# Nanobody variants against the divalent-cation tolerance protein CutA

Target, CutA from Gimesia: MSIITTGHIFLKRPYEVANATALKQVLQEQGGELHGSSDERYWELIKHQLIITIKVQPITELLDQCQTELSLLGLAPDDVPEVITVEGLMESIDLCQSITDQLASSLAGVTGGAEHCH

Starting nanobody (numbered sequentially along the chain): EVQLVESGGGLVQPGGSLRLSCAASGFTFSTSIMGWFRQAPGQEREFVALILPLSGRGDYEDSAKGRFTISRDNAKNTVYLQMNSLKPEDTGVYFCAAEDSRRLGYGGFDYWGQGTQVTVSS

Co-folded model of the target and the binder:
Amino acid sequence: MSIITTGHIFLKRPYEVANATALKQVLQEQGGELHGSSDERYWELIKHQLIITIKVQPITELLDQCQTELSLLGLAPDDVPEVITVEGLMESIDLCQSITDQLASSLAGVTGGAEHCH
Amino acid sequence: EVQLVESGGGLVQPGGSLRLSCAASGFTFSTSIMGWFRQAPGQEREFVALILPLSGRGDYEDSAKGRFTISRDNAKNTVYLQMNSLKPEDTGVYFCAAEDSRRLGYGGFDYWGQGTQVTVSS
């Protein structure tokens, strides 16, 4: 059984100021302790002693991990230049899913589209 | 060349303590997730603990919570695992691991040490 829970959000546009701002706002609204890297592509969120990591990477760095999800969504890698990965241990599954859903919803409205699988 | 060198393993009685160290070089330690895994004979390598680079917070598998503490010293490029209240089921080879920058998170460890043996004998 996997001890890790992972959510992916596939961005239909490059990671730029508008979607970086939206991502940061969603994470800030969670409450708790938030740490971000200088390029805003890596975040650590600690809430109620649960730990979630969030990373933004080009799809080309995650093709092997994401091919099944892309196929299910009917997306080619050229359609989704960036991927947000939300991860934690299985005890964080509810928080991980909630953050993934909130990010997908927020970024769809700001970035001109985002997709995720449940 | 990335190198991870574990030390501090040994033979200990149940209830005892050990402190493992992992000296790291060849990558940017201060921005990497570091972890410890263990492997008993005939079993798959299993996650024990990790420590985050920004917050310094540790996260643990269930059986380690309350007994093990992971810590890091960025000035020394070293990660530690303090193991207390050791049990025979903690016996195994303990591996230090570091993330690959291309994959982040709990399953994304691409660099591994040689391991240090921990034996808890009743």
């Amino acid at each position: 059984m996997s001890i890790i829970t992972t959510g992916h959000i596939f961005l239909k546009r490059p990671y730029e100021v508008a979607n970086a701002t939206a991502l940061k706002q969603v994470l800030q609204e969670q409450g708790g302790e938030l740490h971000g890297s200088s390029d805003e592509r890596y975040w650590e969120l600690i809430k109620h002693q649960l730990i979630i990591t969030i990373k933004v990477q080009p799809i080309t760095e995650l093709l092997d991990q994401c091919q099944t999800e892309l196929s299910l969504l009917g997306l080619a890698p050229d359609d989704v230049p960036e991927v947000i990965t939300v991860e934690g241990l299985m005890e964080s599954i509810d928080l991980c899913q909630s953050i993934t859903d909130q990010l997908a919803s927020s970024l769809a409205g700001v970035t001109g589209g985002a997709e995720h699988c449940h | 060349e990335v190198q991870l060198v574990e030390s501090g393993g040994g033979l200990v009685q149940p209830g005892g303590s050990l402190r493992l160290s992992c000296a790291a070089s060849g990558f940017t330690f201060s921005t990497s997730i570091m972890g410890w895994f263990r492997q008993a004979p005939g079993q798959e390598r299993e996650f024990v603990a990790l420590i985050l680079p920004l917050s310094g917070r540790g996260d643990y598998e269930d059986s380690a919570k309350g007994r093990f503490t992971i810590s890091r010293d960025n000035a020394k490029n070293t990660v530690y695992l303090q193991m207390n209240s050791l049990k025979p089921e903690d016996t195994g080879v303990y591996f230090c691991a570091a993330e690959d920058s291309r994959r982040l998170g709990y399953g994304g460890f691409d660099y591994w040490g040689q391991g240090t043996q921990v034996t808890v004998s009743s």

All structures and binding outcomes came from prediction, and none was measured.

## 1. Gly58→Tyr and Tyr106→Trp

Binder Gly58 (CDR2) grazed target Ile51, while Tyr106 (CDR3) lay against target Ile4, Glu87, Gly88 and Leu89. Enlarging both produced a large predicted loss. Tyr58 gained nothing, Trp106 added target Ile51 and Thr53, and binder Lys65 lost its salt bridge to target Glu91. The extra bulk may have shifted the binder, although neither edit was isolated.

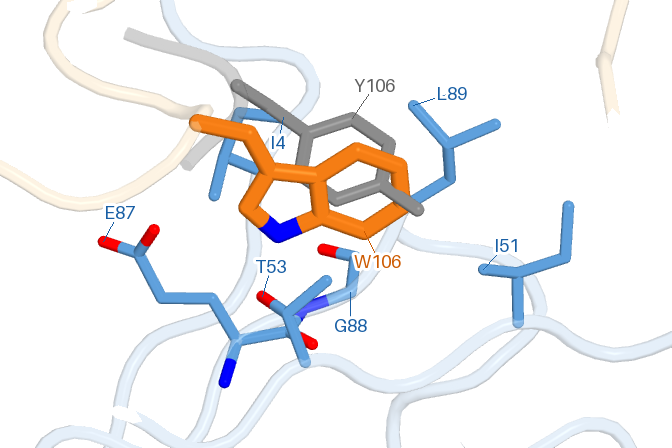
Tyr106→Trp, old side chain gray and new orange, with target Ile4, Thr53 and Glu87 in blue. Only one of the repeated predictions is pictured each time, with dashes for its possible hydrogen bonds; the text goes by what most predictions agree on, which may be fewer bonds.

## 2. Leu54→Lys

Leu54 in CDR2 rested on target His35, Gly36, Tyr42 and Glu44. Lysine was disfavored by the calculation. It lost His35 and Gly36 and formed no salt bridge with Glu44, suggesting that this patch rewarded packing over positive charge.

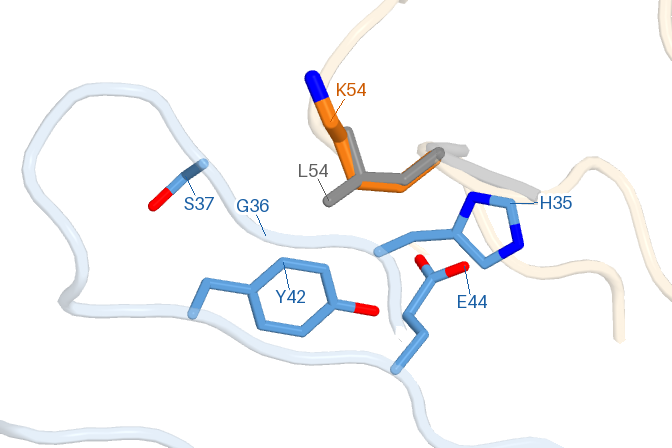
Leu54→Lys with target His35, Gly36, Tyr42 and Glu44.

## 3. Ser55→His

Ser55 in CDR2 touched target His35 and hydrogen-bonded to Glu44 through both backbone and side chain. With histidine, the modelled interaction became much weaker. The ring reached target Glu33 and Ile46, but the side-chain bond to Glu44 disappeared. A small hydroxyl probably suited that carboxylate better.

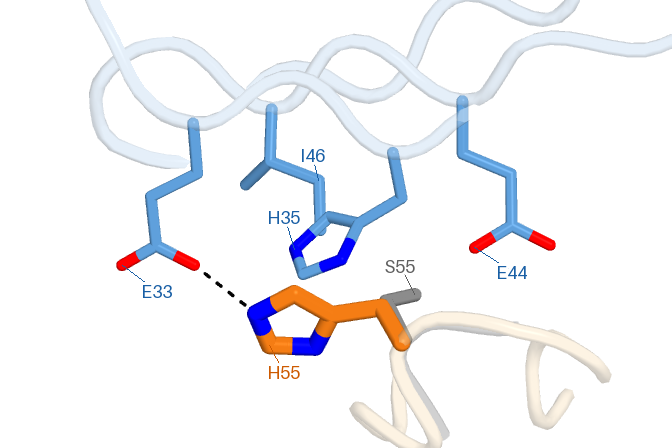
Ser55→His with target Glu33, His35, Glu44 and Ile46.

## 4. Asp59→Arg and Arg103→Lys

Asp59 (CDR2) contacted target Ile51 and Leu89 near the like-charged Glu91; Arg103 (CDR3) skimmed target Gln57 and Gln65. This variant underperformed in silico. Arg59 and Lys103 hydrogen-bonded to target Gln49 and Lys55, respectively. Reduced packing on Leu89 and loss of binder Lys65's salt bridge may have outweighed any relief of repulsion.

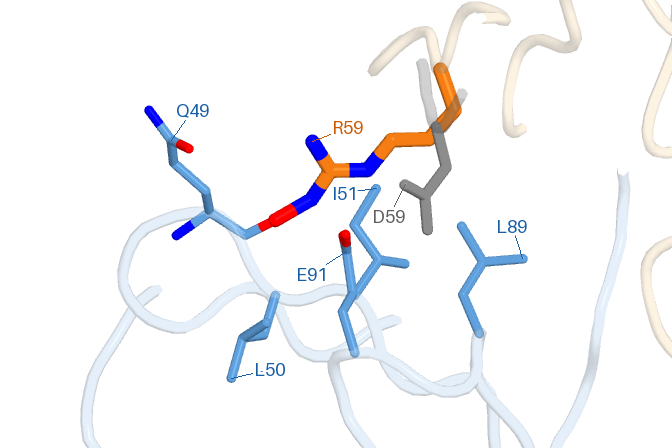
Asp59→Arg with target Gln49, Ile51, Leu89 and Glu91.

## 5. Leu54→Gly and Gly107→Ser

Binder Leu54 covered the patch around target Tyr42, whereas Gly107 (CDR3) had no stable partner. The pair gave a predicted loss. Ser107 hydrogen-bonded to target Glu87, but Gly54 kept only its backbone bond to target Glu44, making lost packing the likelier cause.

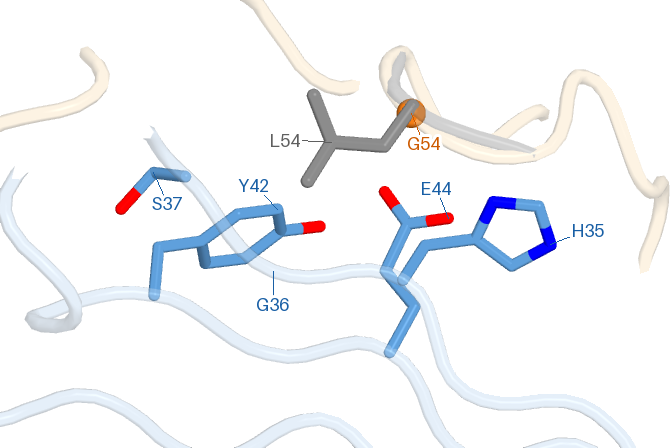
Leu54→Gly with target His35, Gly36, Tyr42 and Glu44.

## 6. Ser55→Pro and Arg57→Lys

In CDR2, Ser55 bonded to target Glu44, and Arg57 paired with target Glu33 while leaning on Ile46. The calculation strongly disfavored this variant. No reliable binding geometry emerged, so contacts could not explain the result. Proline lacks both a hydroxyl and a backbone NH, a plausible liability beside Glu44.

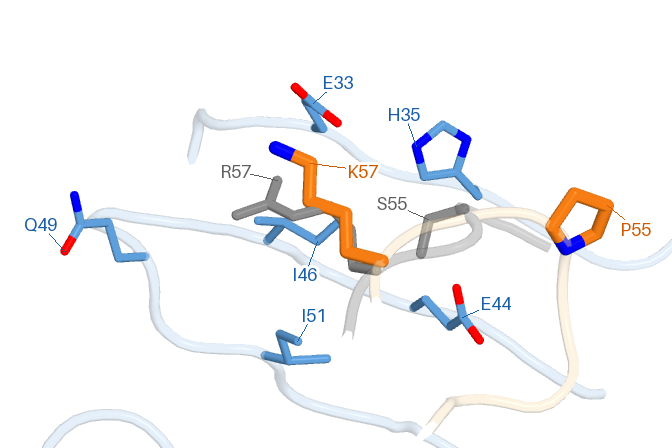
Ser55→Pro and Arg57→Lys with target Glu33, Glu44 and Ile46.

## 7. Arg102→Leu and Leu104→Gly

In CDR3, Arg102 made a backbone hydrogen bond to target Gln57, and Leu104 contacted target Tyr42 and Lys55. Predicted binding was essentially unchanged, and the parent sequence was retained. Both new residues made only glancing contact, while binder Arg57 gained target His48 and Ile51. The original side chains may have been dispensable, or their loss compensated.

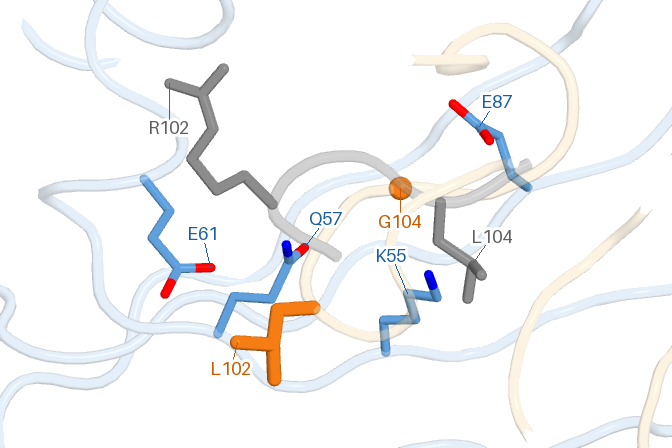
Arg102→Leu and Leu104→Gly with target Lys55 and Gln57, the old binder overlaid on the new pose.

## 8. Tyr106→Trp

Binder Tyr106, seated on target Ile4 and Glu87 through Leu89, was now replaced alone. The modelled interaction weakened. Tryptophan added target Ile51 and Thr53, but binder Arg57 lost its salt bridge to target Glu33. Accommodating the larger ring perhaps carried a cost elsewhere.

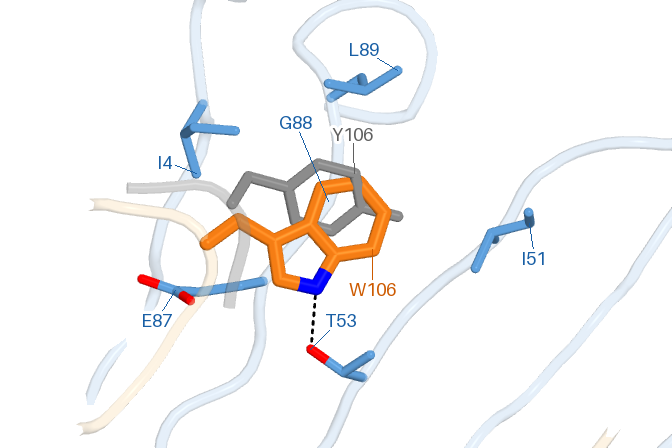
Tyr106→Trp with target Ile4, Ile51, Thr53 and Leu89.

## 9. Leu52→Asn

Leu52 in CDR2 sat against target Glu44 and Ile51. A large predicted loss followed its replacement. Asparagine, similar in size but polar, retained only Glu44, pointing to the importance of hydrophobic contact with Ile51.

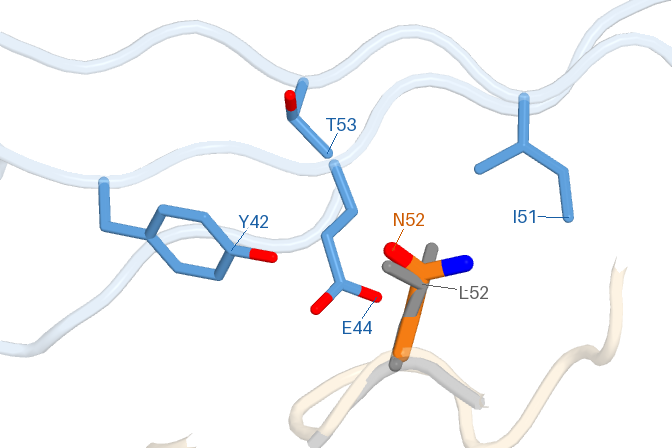
Leu52→Asn with target Glu44 and Ile51.

## 10. Leu54→Tyr and Ser101→Tyr

Binder Leu54 touched target His35, Gly36, Tyr42 and Glu44; Ser101 (CDR3) made a backbone bond to target Lys55. The variant outperformed in silico and became the parent sequence. Tyr54 lay against target Ser37, Tyr42 and Glu44, while Tyr101 found no lasting partner. Aromatic packing at position 54 was a plausible explanation, but the edits were not separated.

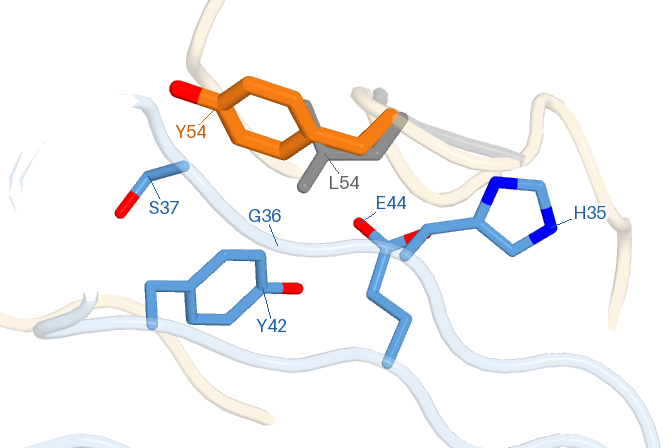
Leu54→Tyr with target Ser37, Tyr42 and Glu44.

## 11. Gly107→Ser

In the new parent sequence, Gly107 brushed target Ile4 and Glu87. Serine left the prediction about level and was not kept. Its new hydrogen bond to Glu87 may only have repaid the cost of displacing water.

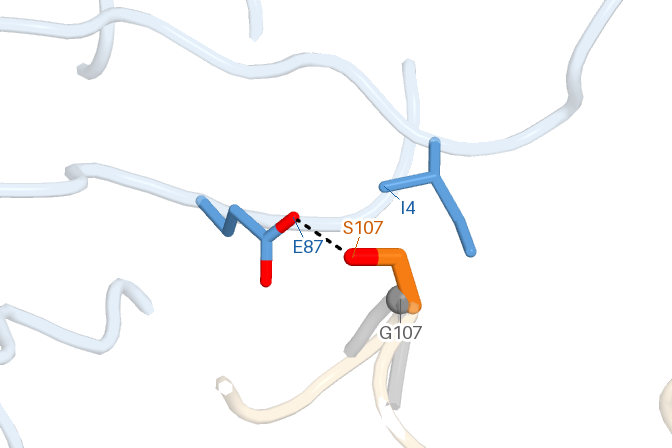
Gly107→Ser with target Ile4 and Glu87.

## 12. Gly58→Glu and Arg103→Gly

Binder Gly58 lightly touched target Ile51, as binder Arg103 did target Lys55, Gln57 and Gln65. Together the edits were disfavored by the calculation. Both new residues remained peripheral, but binder Arg57 lost target Glu33, and binder Tyr106 lost target Thr53 and its bond to Glu87. The effect may therefore have been indirect.

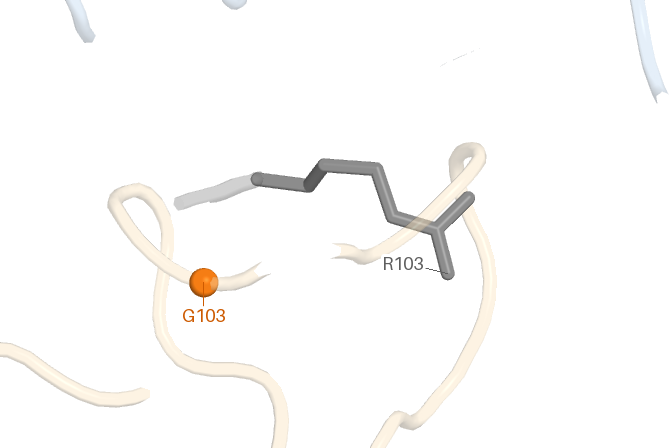
Arg103→Gly, the old binder overlaid on the new pose, with no target residue near enough to draw.

## 13. Tyr54→Ser and Gly107→Leu

Binder Tyr54 covered target Ser37, Tyr42 and Glu44, and Gly107 bordered target Ile4 and Glu87. The result was a predicted loss. Leu107 gained packing on target Ile3 and Ile4, which apparently did not offset Ser54's failure to reach Ser37 and Tyr42.

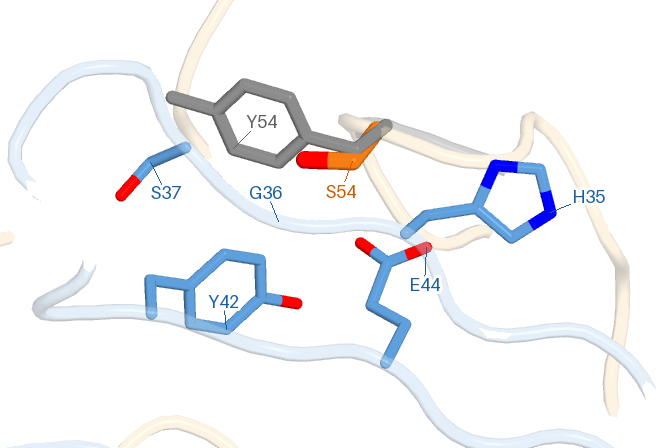
Tyr54→Ser with target Ser37, Tyr42 and Glu44.

## 14. Arg102→Ser and Leu104→Gly

Binder Arg102 bonded to target Gln57, and Leu104 leaned on target Lys55. The calculation showed no clear preference, so the parent sequence stood. Ser102 preserved the backbone bond and Gly104 formed one to Lys55, suggesting that the main chain did much of the work here.

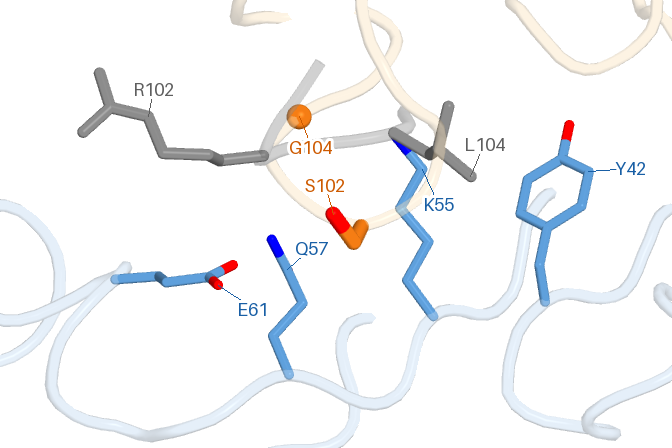
Arg102→Ser and Leu104→Gly with target Lys55 and Gln57.

## 15. Glu99→Ile

Glu99 in CDR3 had no persistent target contact. Isoleucine made the modelled interaction far weaker. It grazed target Lys55, and binder Tyr106 lost target Thr53, changes too small to explain the outcome. Glutamate might have supported the loop's shape or attracted Lys55 from a distance.

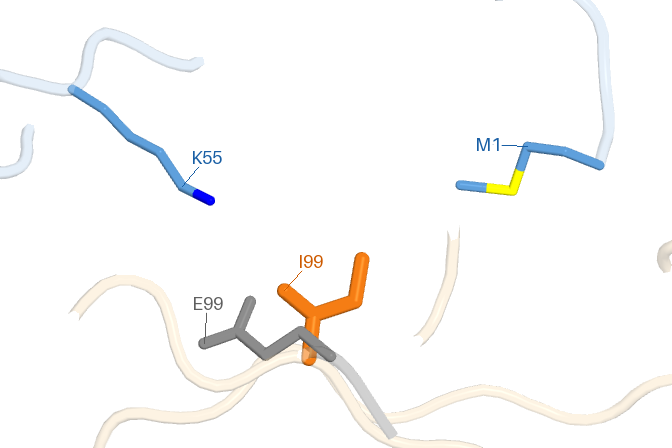
Glu99→Ile with target Met1 and Lys55.

## 16. Leu104→Val and Tyr106→Trp

Binder Leu104 contacted target Lys55, while Tyr106 occupied the site formed by target Ile4, Thr53 and Glu87 through Leu89. In silico, the variant underperformed. Val104 disengaged, and Trp106 left its site for target Gln65, again suggesting that tyrosine fitted better.

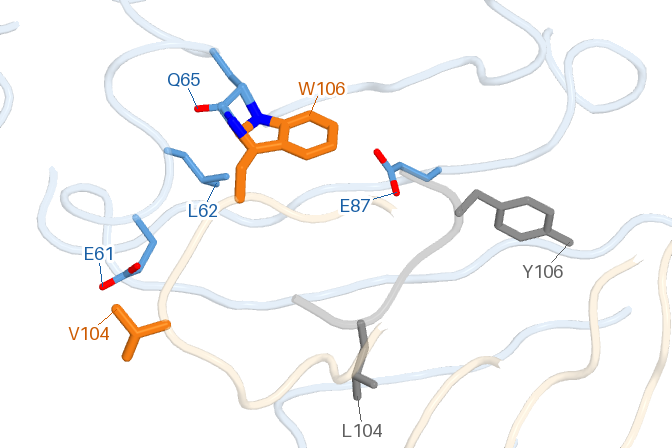
Leu104→Val and Tyr106→Trp with target Gln65 and Glu87, the old binder overlaid on the new pose.

## 17. Tyr54→Lys and Arg102→Lys

Binder Tyr54 rested on target Ser37, Tyr42 and Glu44, and Arg102 bonded to target Gln57. The two lysines brought a large predicted loss. Lys102 kept the backbone bond, whereas Lys54 lost Ser37. Given variant 2, position 54 was the more probable source.

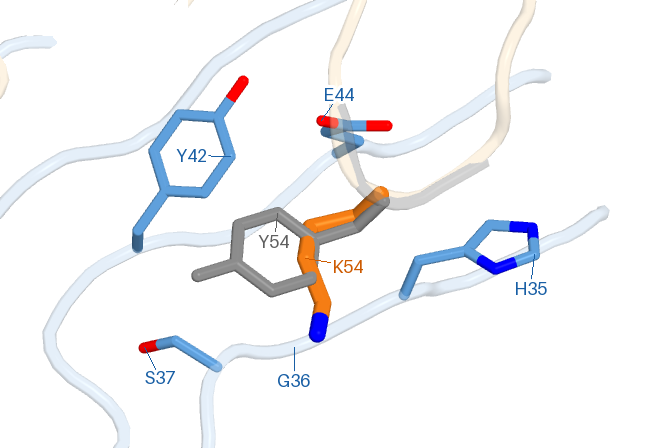
Tyr54→Lys with target Ser37, Tyr42 and Glu44.

## 18. Arg102→Leu and Leu104→Gly

The edits of variant 7 recurred in the current parent sequence, where Arg102 bonded to target Gln57 and Leu104 touched target Lys55. They were favored by the calculation and carried forward. Leu102 settled against target Arg41, Tyr42 and Gln57, both new residues made backbone bonds to Lys55, and binder Tyr101 hydrogen-bonded to target Asp39. The benefit apparently depended on one or both tyrosines introduced in variant 10.

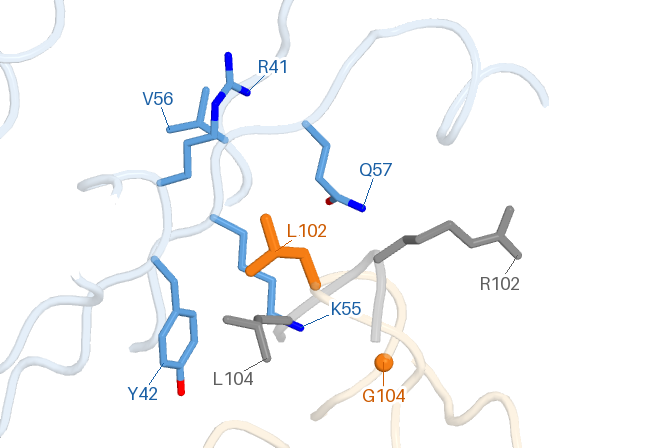
Arg102→Leu and Leu104→Gly with target Arg41, Tyr42, Lys55 and Gln57, the old binder overlaid on the new pose.

## 19. Gly108→Asn

Gly108 in CDR3 lacked a stable target partner. Asparagine yielded a predicted gain and was kept. It only skimmed target Gln65, but binder Tyr101 and Gly104 gained backbone bonds to target Lys55 and Gln57, respectively. Binder Leu102 exchanged target Tyr42 and Lys55 for Glu61. Replacing a flexible glycine may have steadied the loop.

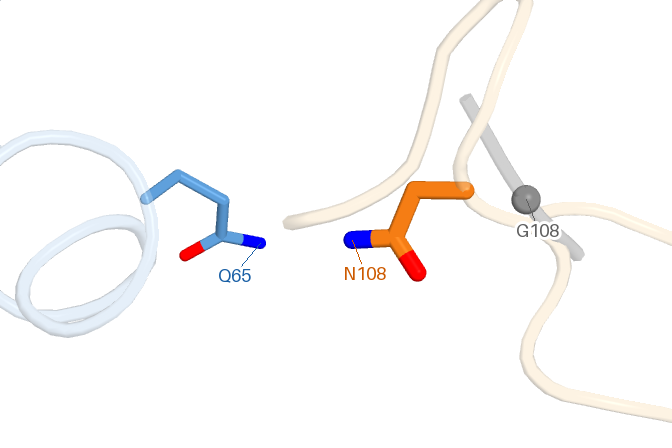
Gly108→Asn with target Gln65.

## Best design and target preferences

Variant 19 was the best overall and far outperformed the starting nanobody in silico. It carried Leu54→Tyr, Ser101→Tyr, Arg102→Leu, Leu104→Gly and Gly108→Asn.

Final sequence: EVQLVESGGGLVQPGGSLRLSCAASGFTFSTSIMGWFRQAPGQEREFVALILPYSGRGDYEDSAKGRFTISRDNAKNTVYLQMNSLKPEDTGVYFCAAEDYLRGGYGNFDYWGQGTQVTVSS

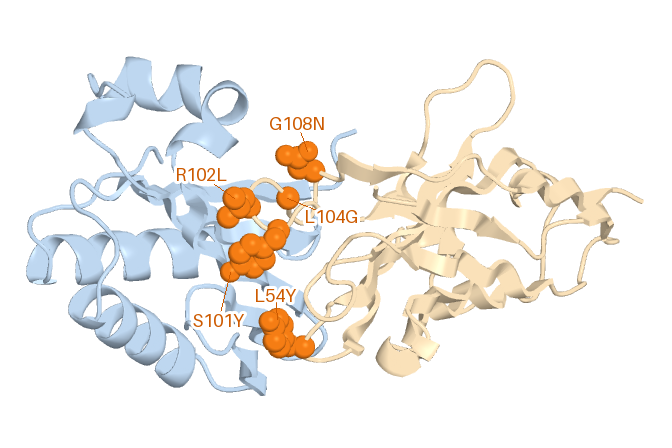
The final complex, target pale blue and binder pale orange, with side chains that differ from the start as orange spheres.

In CDR2, the predictions favored hydrophobic Leu52 against target Ile51, an aromatic residue at position 54 over target Tyr42, and the small hydroxyl of Ser55 beside target Glu44. Framework Phe47 and Lys65, never edited, added packing on target Ile3 and Leu89 and a salt bridge to target Glu91.

In CDR3, they favored Tyr106 between target Ile4, Thr53 and Leu89, and acidic Glu99, which ultimately paired with target Lys55. Binder Tyr101, Leu102, Gly104 and Asn108 were favored in combination, in a loop that made backbone bonds to target Lys55 and Gln57 and paired binder Arg103 with target Glu61.

The calculations argued against asparagine at binder position 52, lysine or very small residues at 54, replacing Ser55 or Glu99, and tryptophan at 106. Edits at 57, 58 and 59 were disfavored too, but occurred only in pairs. New contacts gained at the expense of this core generally brought no predicted benefit.